The target was an SH3 domain-containing protein from Desulfobulbus.

Target sequence: MMRYLLVVCALLLQQVQSEAAQLVSIAGEGVNMRVAPGTDQPILWKLDKGFPLQVISTRGSWLKVRDFEQSTGWVHRATTQQAPTVIVKVNEGLDQMINVREAPDLQAEIVATATYGTVFDVLGTQGSWVHVRHDQGVTGWVFKELLWGSTQKFKR

Starting binder sequence: MSYKATGLVTDKHIFIKVSKKRKNKDGDEETLSLSAKLPRGDNASKQILEAFKELKKELDELDEEDDE

Predicted structure:
């Protein structure tokens, strides 16, 4: 009796864990995020390469996605990639920026600053720091809590 | 009218991109964008705000021309 109850509880926990969020990034320029699945559906946003998205459900070749501002919509699966990217999610406005540092340390020299909404490729992580690259060639380290997106490459 | 802007500041340069959403003649959403690479001055925060105003004006002029 109690052994069967434990098996049932384990199966329920397994189901919950299998719904963990999947993150993708946009693979092309000017990719359409739409109100519903279908190339004839109204466009909500156009997204550029590297923009990170959370996959929340699927319907055929379409992914329902959520962005860093919690907006939802649909993108075609073929316009996405598994390359890990992050976006600056704090300090909305152009006059407040986050620091990109030369090393993963609060005392490290600042090599650049970036605004809310800036996208970076992820090169790796160390503790609470993300090693990032901007498409203008700048690399450095950013505190993980300032960022939204995937910090790990998924294999397979 | 809604605008989005992003920026990156290094020791030598300011990179800024400004975008606006518009609807085309068919009612579809599209995005107009302009980017700039500027030499960094003494007050980068103020410089970014001024660049945003300039790029916003240029973006509005492009939007008006495309409406024809």
């Amino acid at each position: 009796m109690m052994r069967y109850l434990l098996v049932v509880c384990a199966l329920l926990l397994q189901q919950v864990q299998s719904e963990a969020a999947q993150l993708v990034s946009i693979a092309g320029e000017g990719v359409n995020m739409r109100v519903a699945p279908g190339t004839d559906q109204p466009i909500l946003w156009k997204l550029d390469k590297g923009f990170p998205l959370q996959v929340i459900s699927t319907r055929g070749s379409w992914l329902k996605v959520r962005d860093f501002e919690q907006s939802t919509g649909w993108v075609h699966r073929a316009t996405t990639q598994q390359a890990p990217t992050v976006i600056v999610k704090v300090n909305e406005g152009l006059d407040q920026m986050i620091n990109v540092r030369e090393a993963p340390d609060l005392q490290a020299e600042i090599v650049a600053t970036a605004t809310y909404g800036t996208v970076f490729d992820v090169l790796g992580t160390q503790g609470s720091w993300v090693h990032v690259r901007h498409d203008q060639g700048v690399t450095g380290w950013v505190f993980k809590e300032l960022l939204w997106g995937s910090t790990q490459k998924f294999k397979r | 009218m809604s605008y989005k802007a992003t920026g990156l500041v290094t020791d030598k340069h300011i990179f800024i991109k400004v975008s606006k959403k518009r609807k085309n003649k068919d009612g579809d959403e599209e995005t107009l964008s302009l980017s700039a690479k500027l030499p960094r001055g003494d007050n980068a925060s103020k410089q970014i705000l001024e660049a945003f105003k300039e790029l916003k004006k240029e973006l509005d002029e492009l939007d008006e021309e495309d409406d024809e």

Nothing was tested experimentally; all structures and effects on binding are computational predictions.

## Variant 1: A5I

A5I was predicted to weaken binding relative to the starting design, which remained the baseline. Binder A5, in the first strand, had packed against target L94. With isoleucine there, the complex could not be modelled reliably, suggesting that a larger, branched side chain did not fit the space filled by a methyl group.

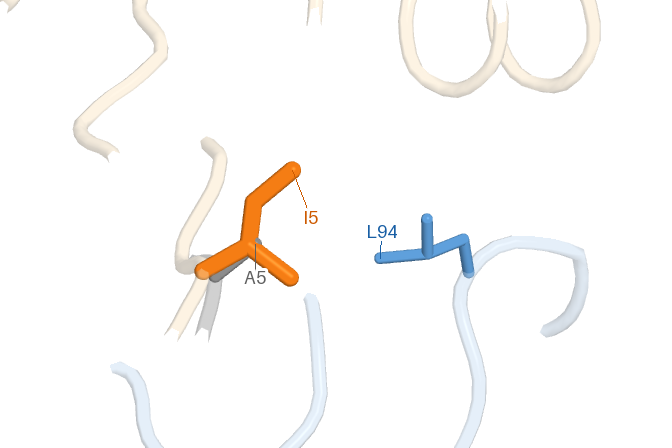
A5I beside target L94, with the old side chain in gray, the new one in orange and target residues in blue. Dashes in these pictures mark polar contacts in a single prediction; only those that persist from model to model count as bonds in the text.

## Variant 2: L8N/T10F/F15S

With L8N/T10F/F15S, predicted affinity decreased. Binder L8 had rested on target A114, H134 and V138, and F15 in the second strand on target Q136, while loop residue T10 had grazed target V111, A112 and V138. The variant's placement was uncertain. Replacing two hydrophobic side chains with smaller polar ones may have cost packing, but the three changes could not be separated.

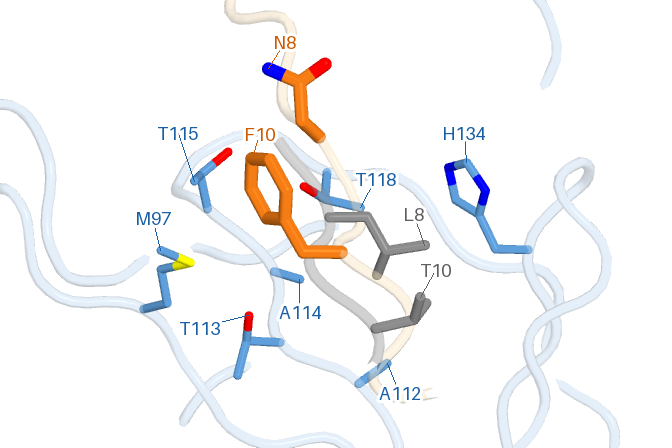
L8N and T10F near target A112, T113, A114 and H134.

## Variant 3: K4F/S45G

K4F/S45G left predicted affinity essentially unchanged, and the baseline was kept. Binder K4 had only brushed target W45 and E69, and phenylalanine found no consistent partner. Binder position 45, in the helix, had none before or after. Although binder T6 gained packing on target T118, the changed side chains appeared to contribute little in this setting.

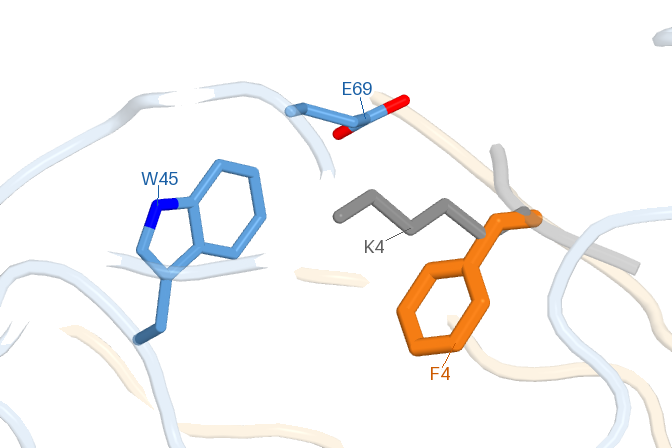
K4F with target W45 and E69.

## Variant 4: T10I

T10I lowered predicted affinity. Threonine in this binder loop had made only marginal contact with target V111, A112 and V138, and the isoleucine variant gave no dependable binding geometry. Those nonpolar neighbours might seem to suit isoleucine, so the contacts did not explain the result. The loop may have needed threonine's hydroxyl group or smaller size.

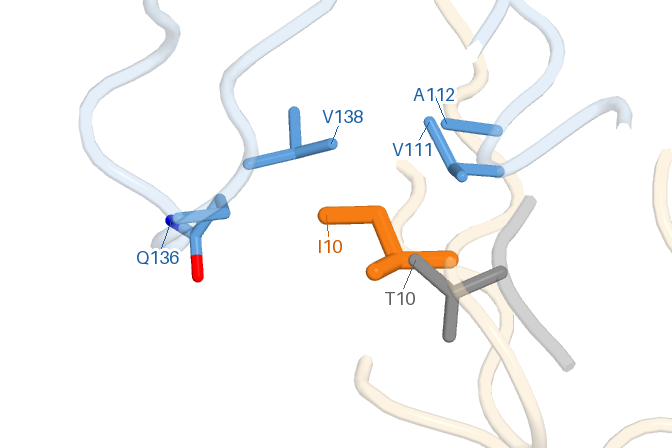
T10I among target V111, A112, Q136 and V138.

## Variant 5: V9K

V9K was predicted to weaken binding. Binder V9 had packed on target M97 while hydrogen bonding, backbone to backbone, with target T113. The lysine variant could not be positioned with confidence. Valine favors a strand conformation and complements methionine's nonpolar side chain, and a flexible, charged residue probably did both jobs less well.

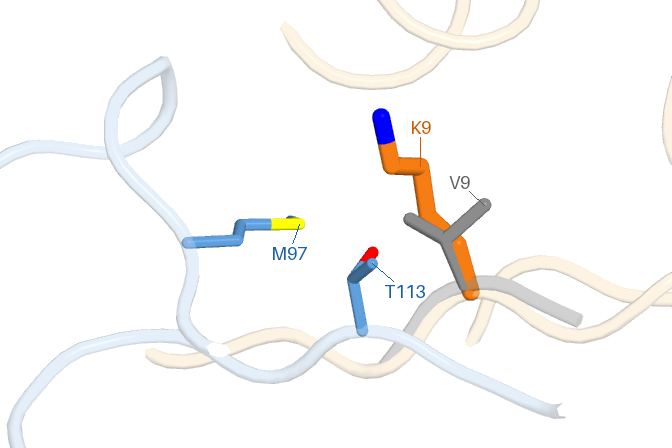
V9K next to target M97 and T113.

## Variant 6: A5S/T6I

Predicted affinity fell with A5S/T6I. These adjacent binder residues had lain against target L94 and G117, respectively, and after the changes no trustworthy arrangement of the complex emerged. Serine put a hydroxyl group where a leucine had been the partner, and isoleucine removed one from position 6. Either could have been responsible.

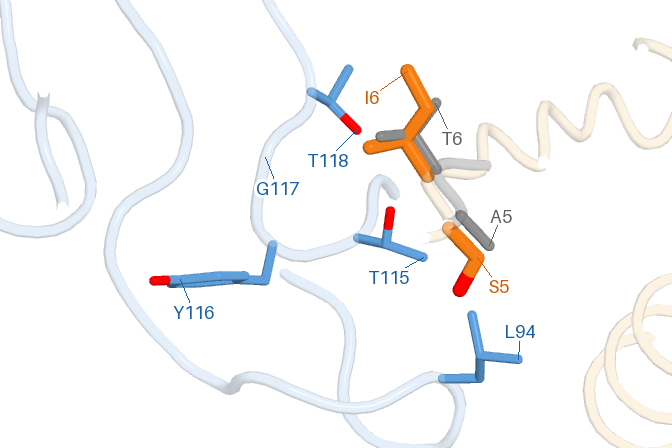
A5S and T6I near target L94, Y116, G117 and T118.

## Variant 7: L8R/V9P/L49H

L8R/V9P/L49H produced a large decrease in predicted affinity, and the binding mode was unresolved. The changes replaced three hydrophobic binder residues: L8 against target A114, H134 and V138, V9 against target M97, and helix residue L49 against target L94. Proline also lacks the amide hydrogen used in strand pairing, so it may have disrupted the backbone link to target T113, though its effect was not isolated.

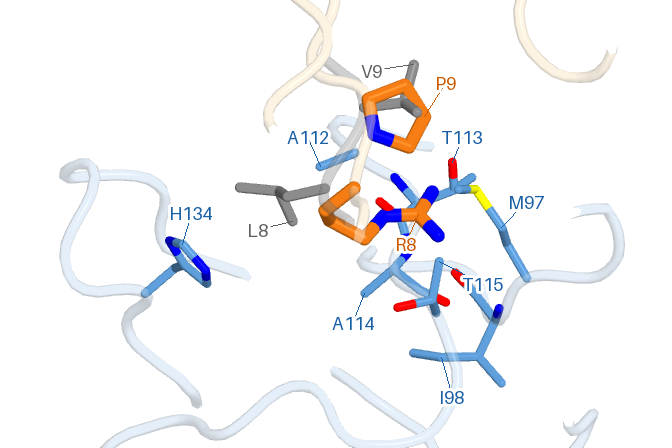
L8R and V9P, laid onto the earlier design's pose, with target M97, T113, A114 and H134.

## Variant 8: T6E

On its own, T6E reduced predicted affinity. Binder T6 had sat against target G117, whereas the glutamate variant had no well-defined position on the target. Because glycine has no side chain, a partner lies close to its backbone, which may have been a poor environment for a long, negatively charged residue.

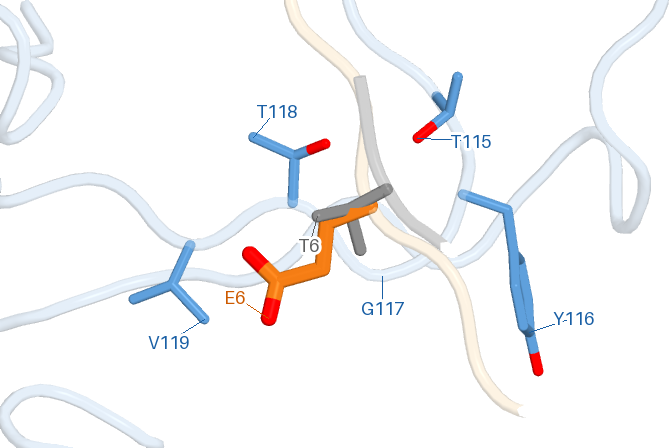
T6E beside target Y116, G117 and T118.

## Variant 9: G7Y

G7Y was predicted to weaken binding. The backbone of binder G7 had hydrogen bonded to the backbone of target T115 and made further hydrogen bonds to target T115 and T118. With tyrosine, the modelled complex was unreliable. Glycine probably allowed the strands to approach closely, leaving little room for an aromatic ring.

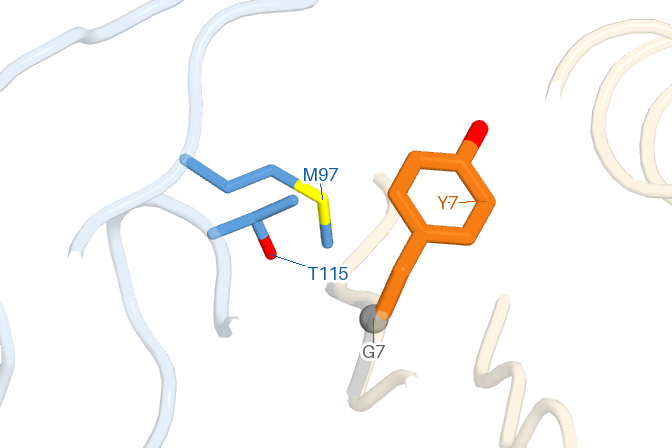
G7Y with target M97 and T115.

## Variant 10: A5E/E30Q

A5E/E30Q also decreased predicted affinity and left the binder's placement in doubt. Binder E30, in the third strand, had only skimmed target K46, although glutamine would remove any charge attraction to it. Glutamate at position 5 put a charge where alanine had met target L94. Together with variants 1 and 6, this suggested a preference there for a small nonpolar residue, though only A5I was tested alone.

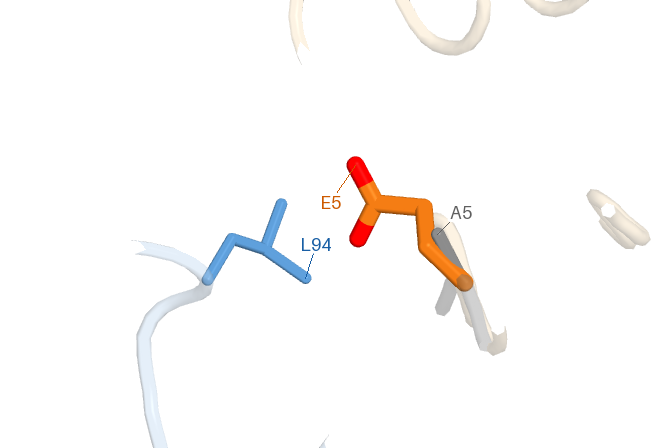
A5E beside target L94.

## Variant 11: E29F

E29F was predicted to strengthen binding and became the baseline. Binder E29, in the third strand, had packed on target I43 and L44, while phenylalanine made only light contact with I43. The contacts therefore did not account for the gain. Removing a charge beside hydrophobic residues, or stabilizing the binder's strand, may have helped.

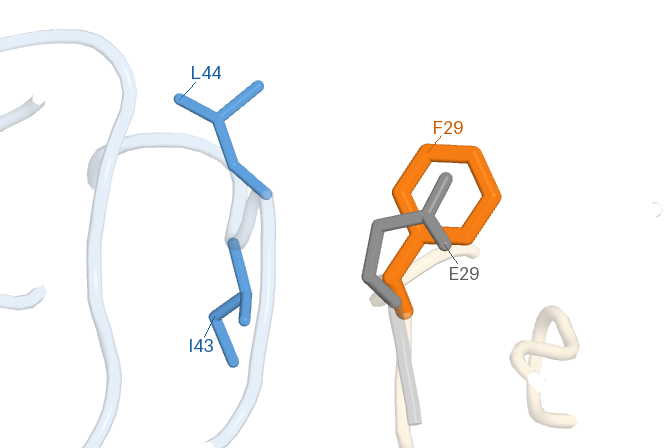
E29F near target I43 and L44.

## Variant 12: L49Y/F52M

Against the new baseline, L49Y/F52M lowered predicted affinity. Both binder helix residues had packed on target L94. Afterwards, Y49 merely grazed target L94 and D95, and M52 grazed target T115. Binder A5 and I48 lost their packing on L94 as well, suggesting that the hydrophobic cluster around this leucine had loosened as a whole.

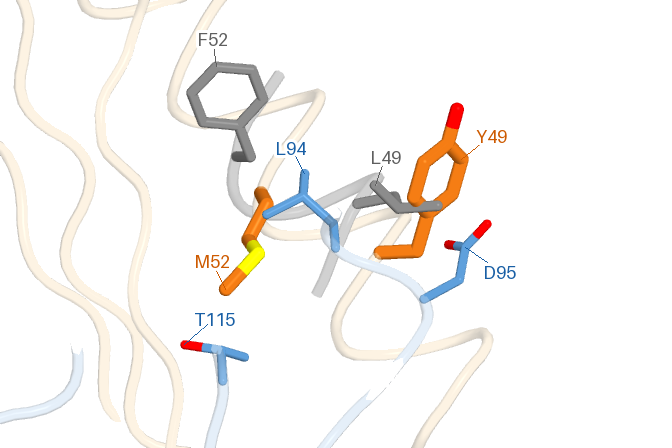
L49Y and F52M around target L94, D95 and T115.

## Variant 13: T6N/T31V

Predicted affinity increased with T6N/T31V, and both changes were carried forward. Binder N6 kept the contact with target G117 and added packing on T118. In the third strand, binder V31 packed on target W45 and K46, which threonine had only touched lightly in the baseline. Binder S19 also came to rest on W45.

Exchanging a hydroxyl for a methyl group plausibly suited the tryptophan ring and the lysine's hydrocarbon chain, while asparagine kept position 6 compact, polar and uncharged. Neither change was tested separately.

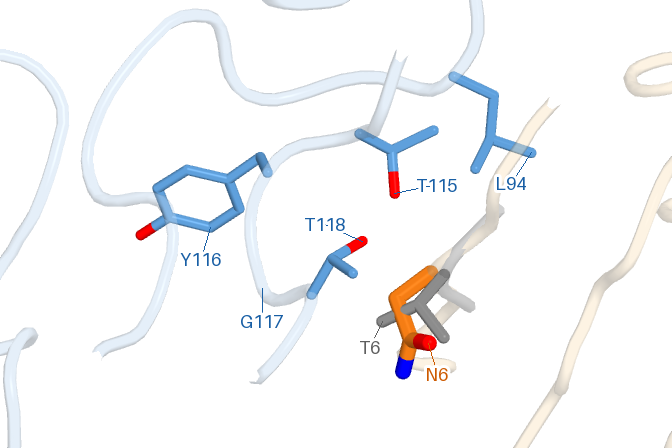
T6N with target T115, Y116, G117 and T118.

## Variant 14: F52M

F52M alone was predicted to weaken binding greatly. As in variant 12, methionine gave up the packing on target L94 and only brushed target T115. Binder A5 and I48 again lost L94, and binder L8 lost target V138. A new contact between binder L49 and target D95 did not compensate. The rigid phenyl ring appeared to organize the cluster in a way that a flexible hydrophobic chain could not.

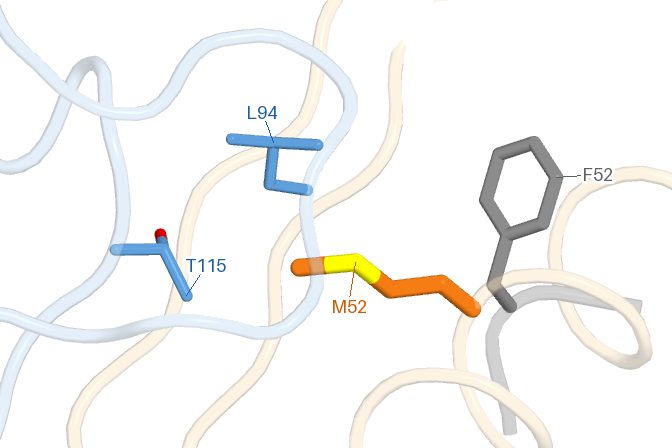
F52M near target L94 and T115.

## Variant 15: R22F/N43D/L49M

R22F/N43D/L49M increased predicted affinity and became the baseline. Binder positions 22, in the second strand, and 43, in a loop, had no persistent target contact before or after. M49 retained leucine's packing on target L94, while binder L8 lost target V138 and binder I48 lost L94. These contacts did not explain the improvement, which could have come from any of the changes, possibly through the binder's own fold.

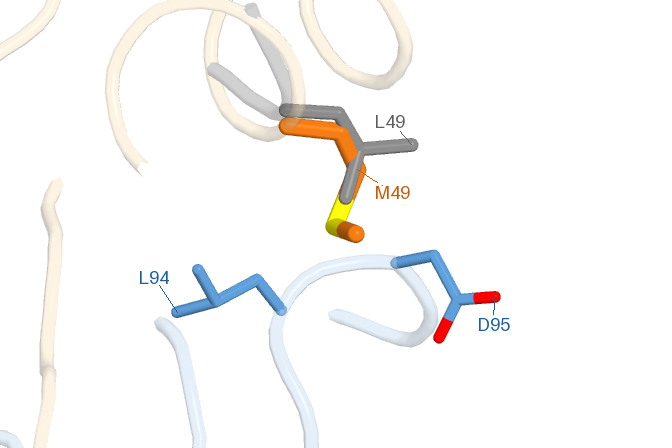
L49M beside target L94 and D95.

## Variant 16: V9F/M49A

With V9F/M49A, predicted affinity decreased. Binder F9 kept the backbone bond to target T113 and the packing on M97, and also reached T115. Binder N6 gained packing on target T118, and binder L8 on target A112 and F120. However, A49 no longer held target L94, and binder I48 lost target M97. The loss of helix packing may have outweighed the strand's added contacts, although neither change was isolated.

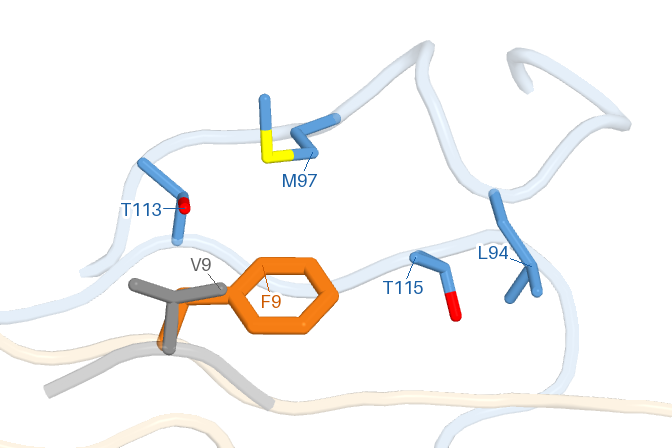
V9F among target L94, M97, T113 and T115.

## Variant 17: V9E

V9E caused a steep drop in predicted affinity. Glutamate preserved the backbone bond to target T113 and added another hydrogen bond to that residue, but lost the packing on target M97. Binder N6 gained contact with target T118, and binder I48 with target L94, without offsetting the drop. As with V9K, a charge seemed poorly tolerated beside the methionine.

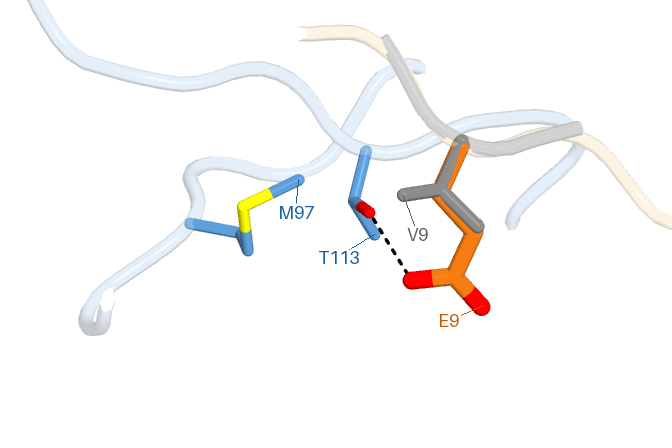
V9E with target M97 and T113.

## Final design and target preferences

Variant 15 was the best design overall. It carried T6N/R22F/E29F/T31V/N43D/L49M, had a confidently modelled interface, and was predicted to bind far more strongly than the starting design.

Final binder sequence: MSYKANGLVTDKHIFIKVSKKFKNKDGDFEVLSLSAKLPRGDDASKQIMEAFKELKKELDELDEEDDE

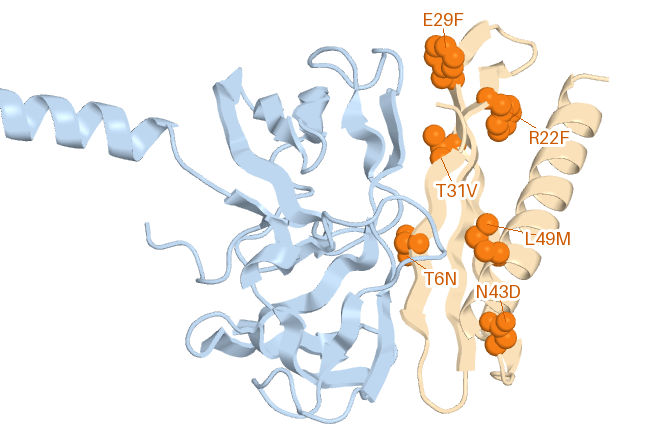
The final complex, with the target in pale blue, the binder in pale orange and the side chains that differ from the start as orange spheres.

The predictions favored a first binder strand paired with target T113 and T115 through the backbones of V9 and G7. Along this strand they favored alanine at position 5 against target L94, a compact neutral polar residue at 6 against target G117, glycine at 7, and valine at 9 against target M97. Threonine was preferred at 10, near target V138. Leucine at 8 covered target A114 and H134, though it was only ever changed alongside other residues.

In the binder helix, the predictions favored phenylalanine at 52 and leucine or methionine at 49, both against target L94, with I48 covering target M97. A second patch centred on target W45 and K46, where binder V31 packed, with binder K4, S19 and K21 also lying against W45. Phenylalanine was favored over glutamate at nearby binder position 29, for unclear reasons. The final model also placed binder F15 on target Q136 and had salt bridges from binder K4 to target E69 and from binder K17 to target D48, none shown individually to be necessary.

The predictions disfavored charge at binder positions 9 and 6 (where only glutamate was tried), added bulk at 5, 7 and 10, and loss of the ring at 52. New contacts elsewhere did not rescue variants that gave up hydrophobic packing on target L94 or M97.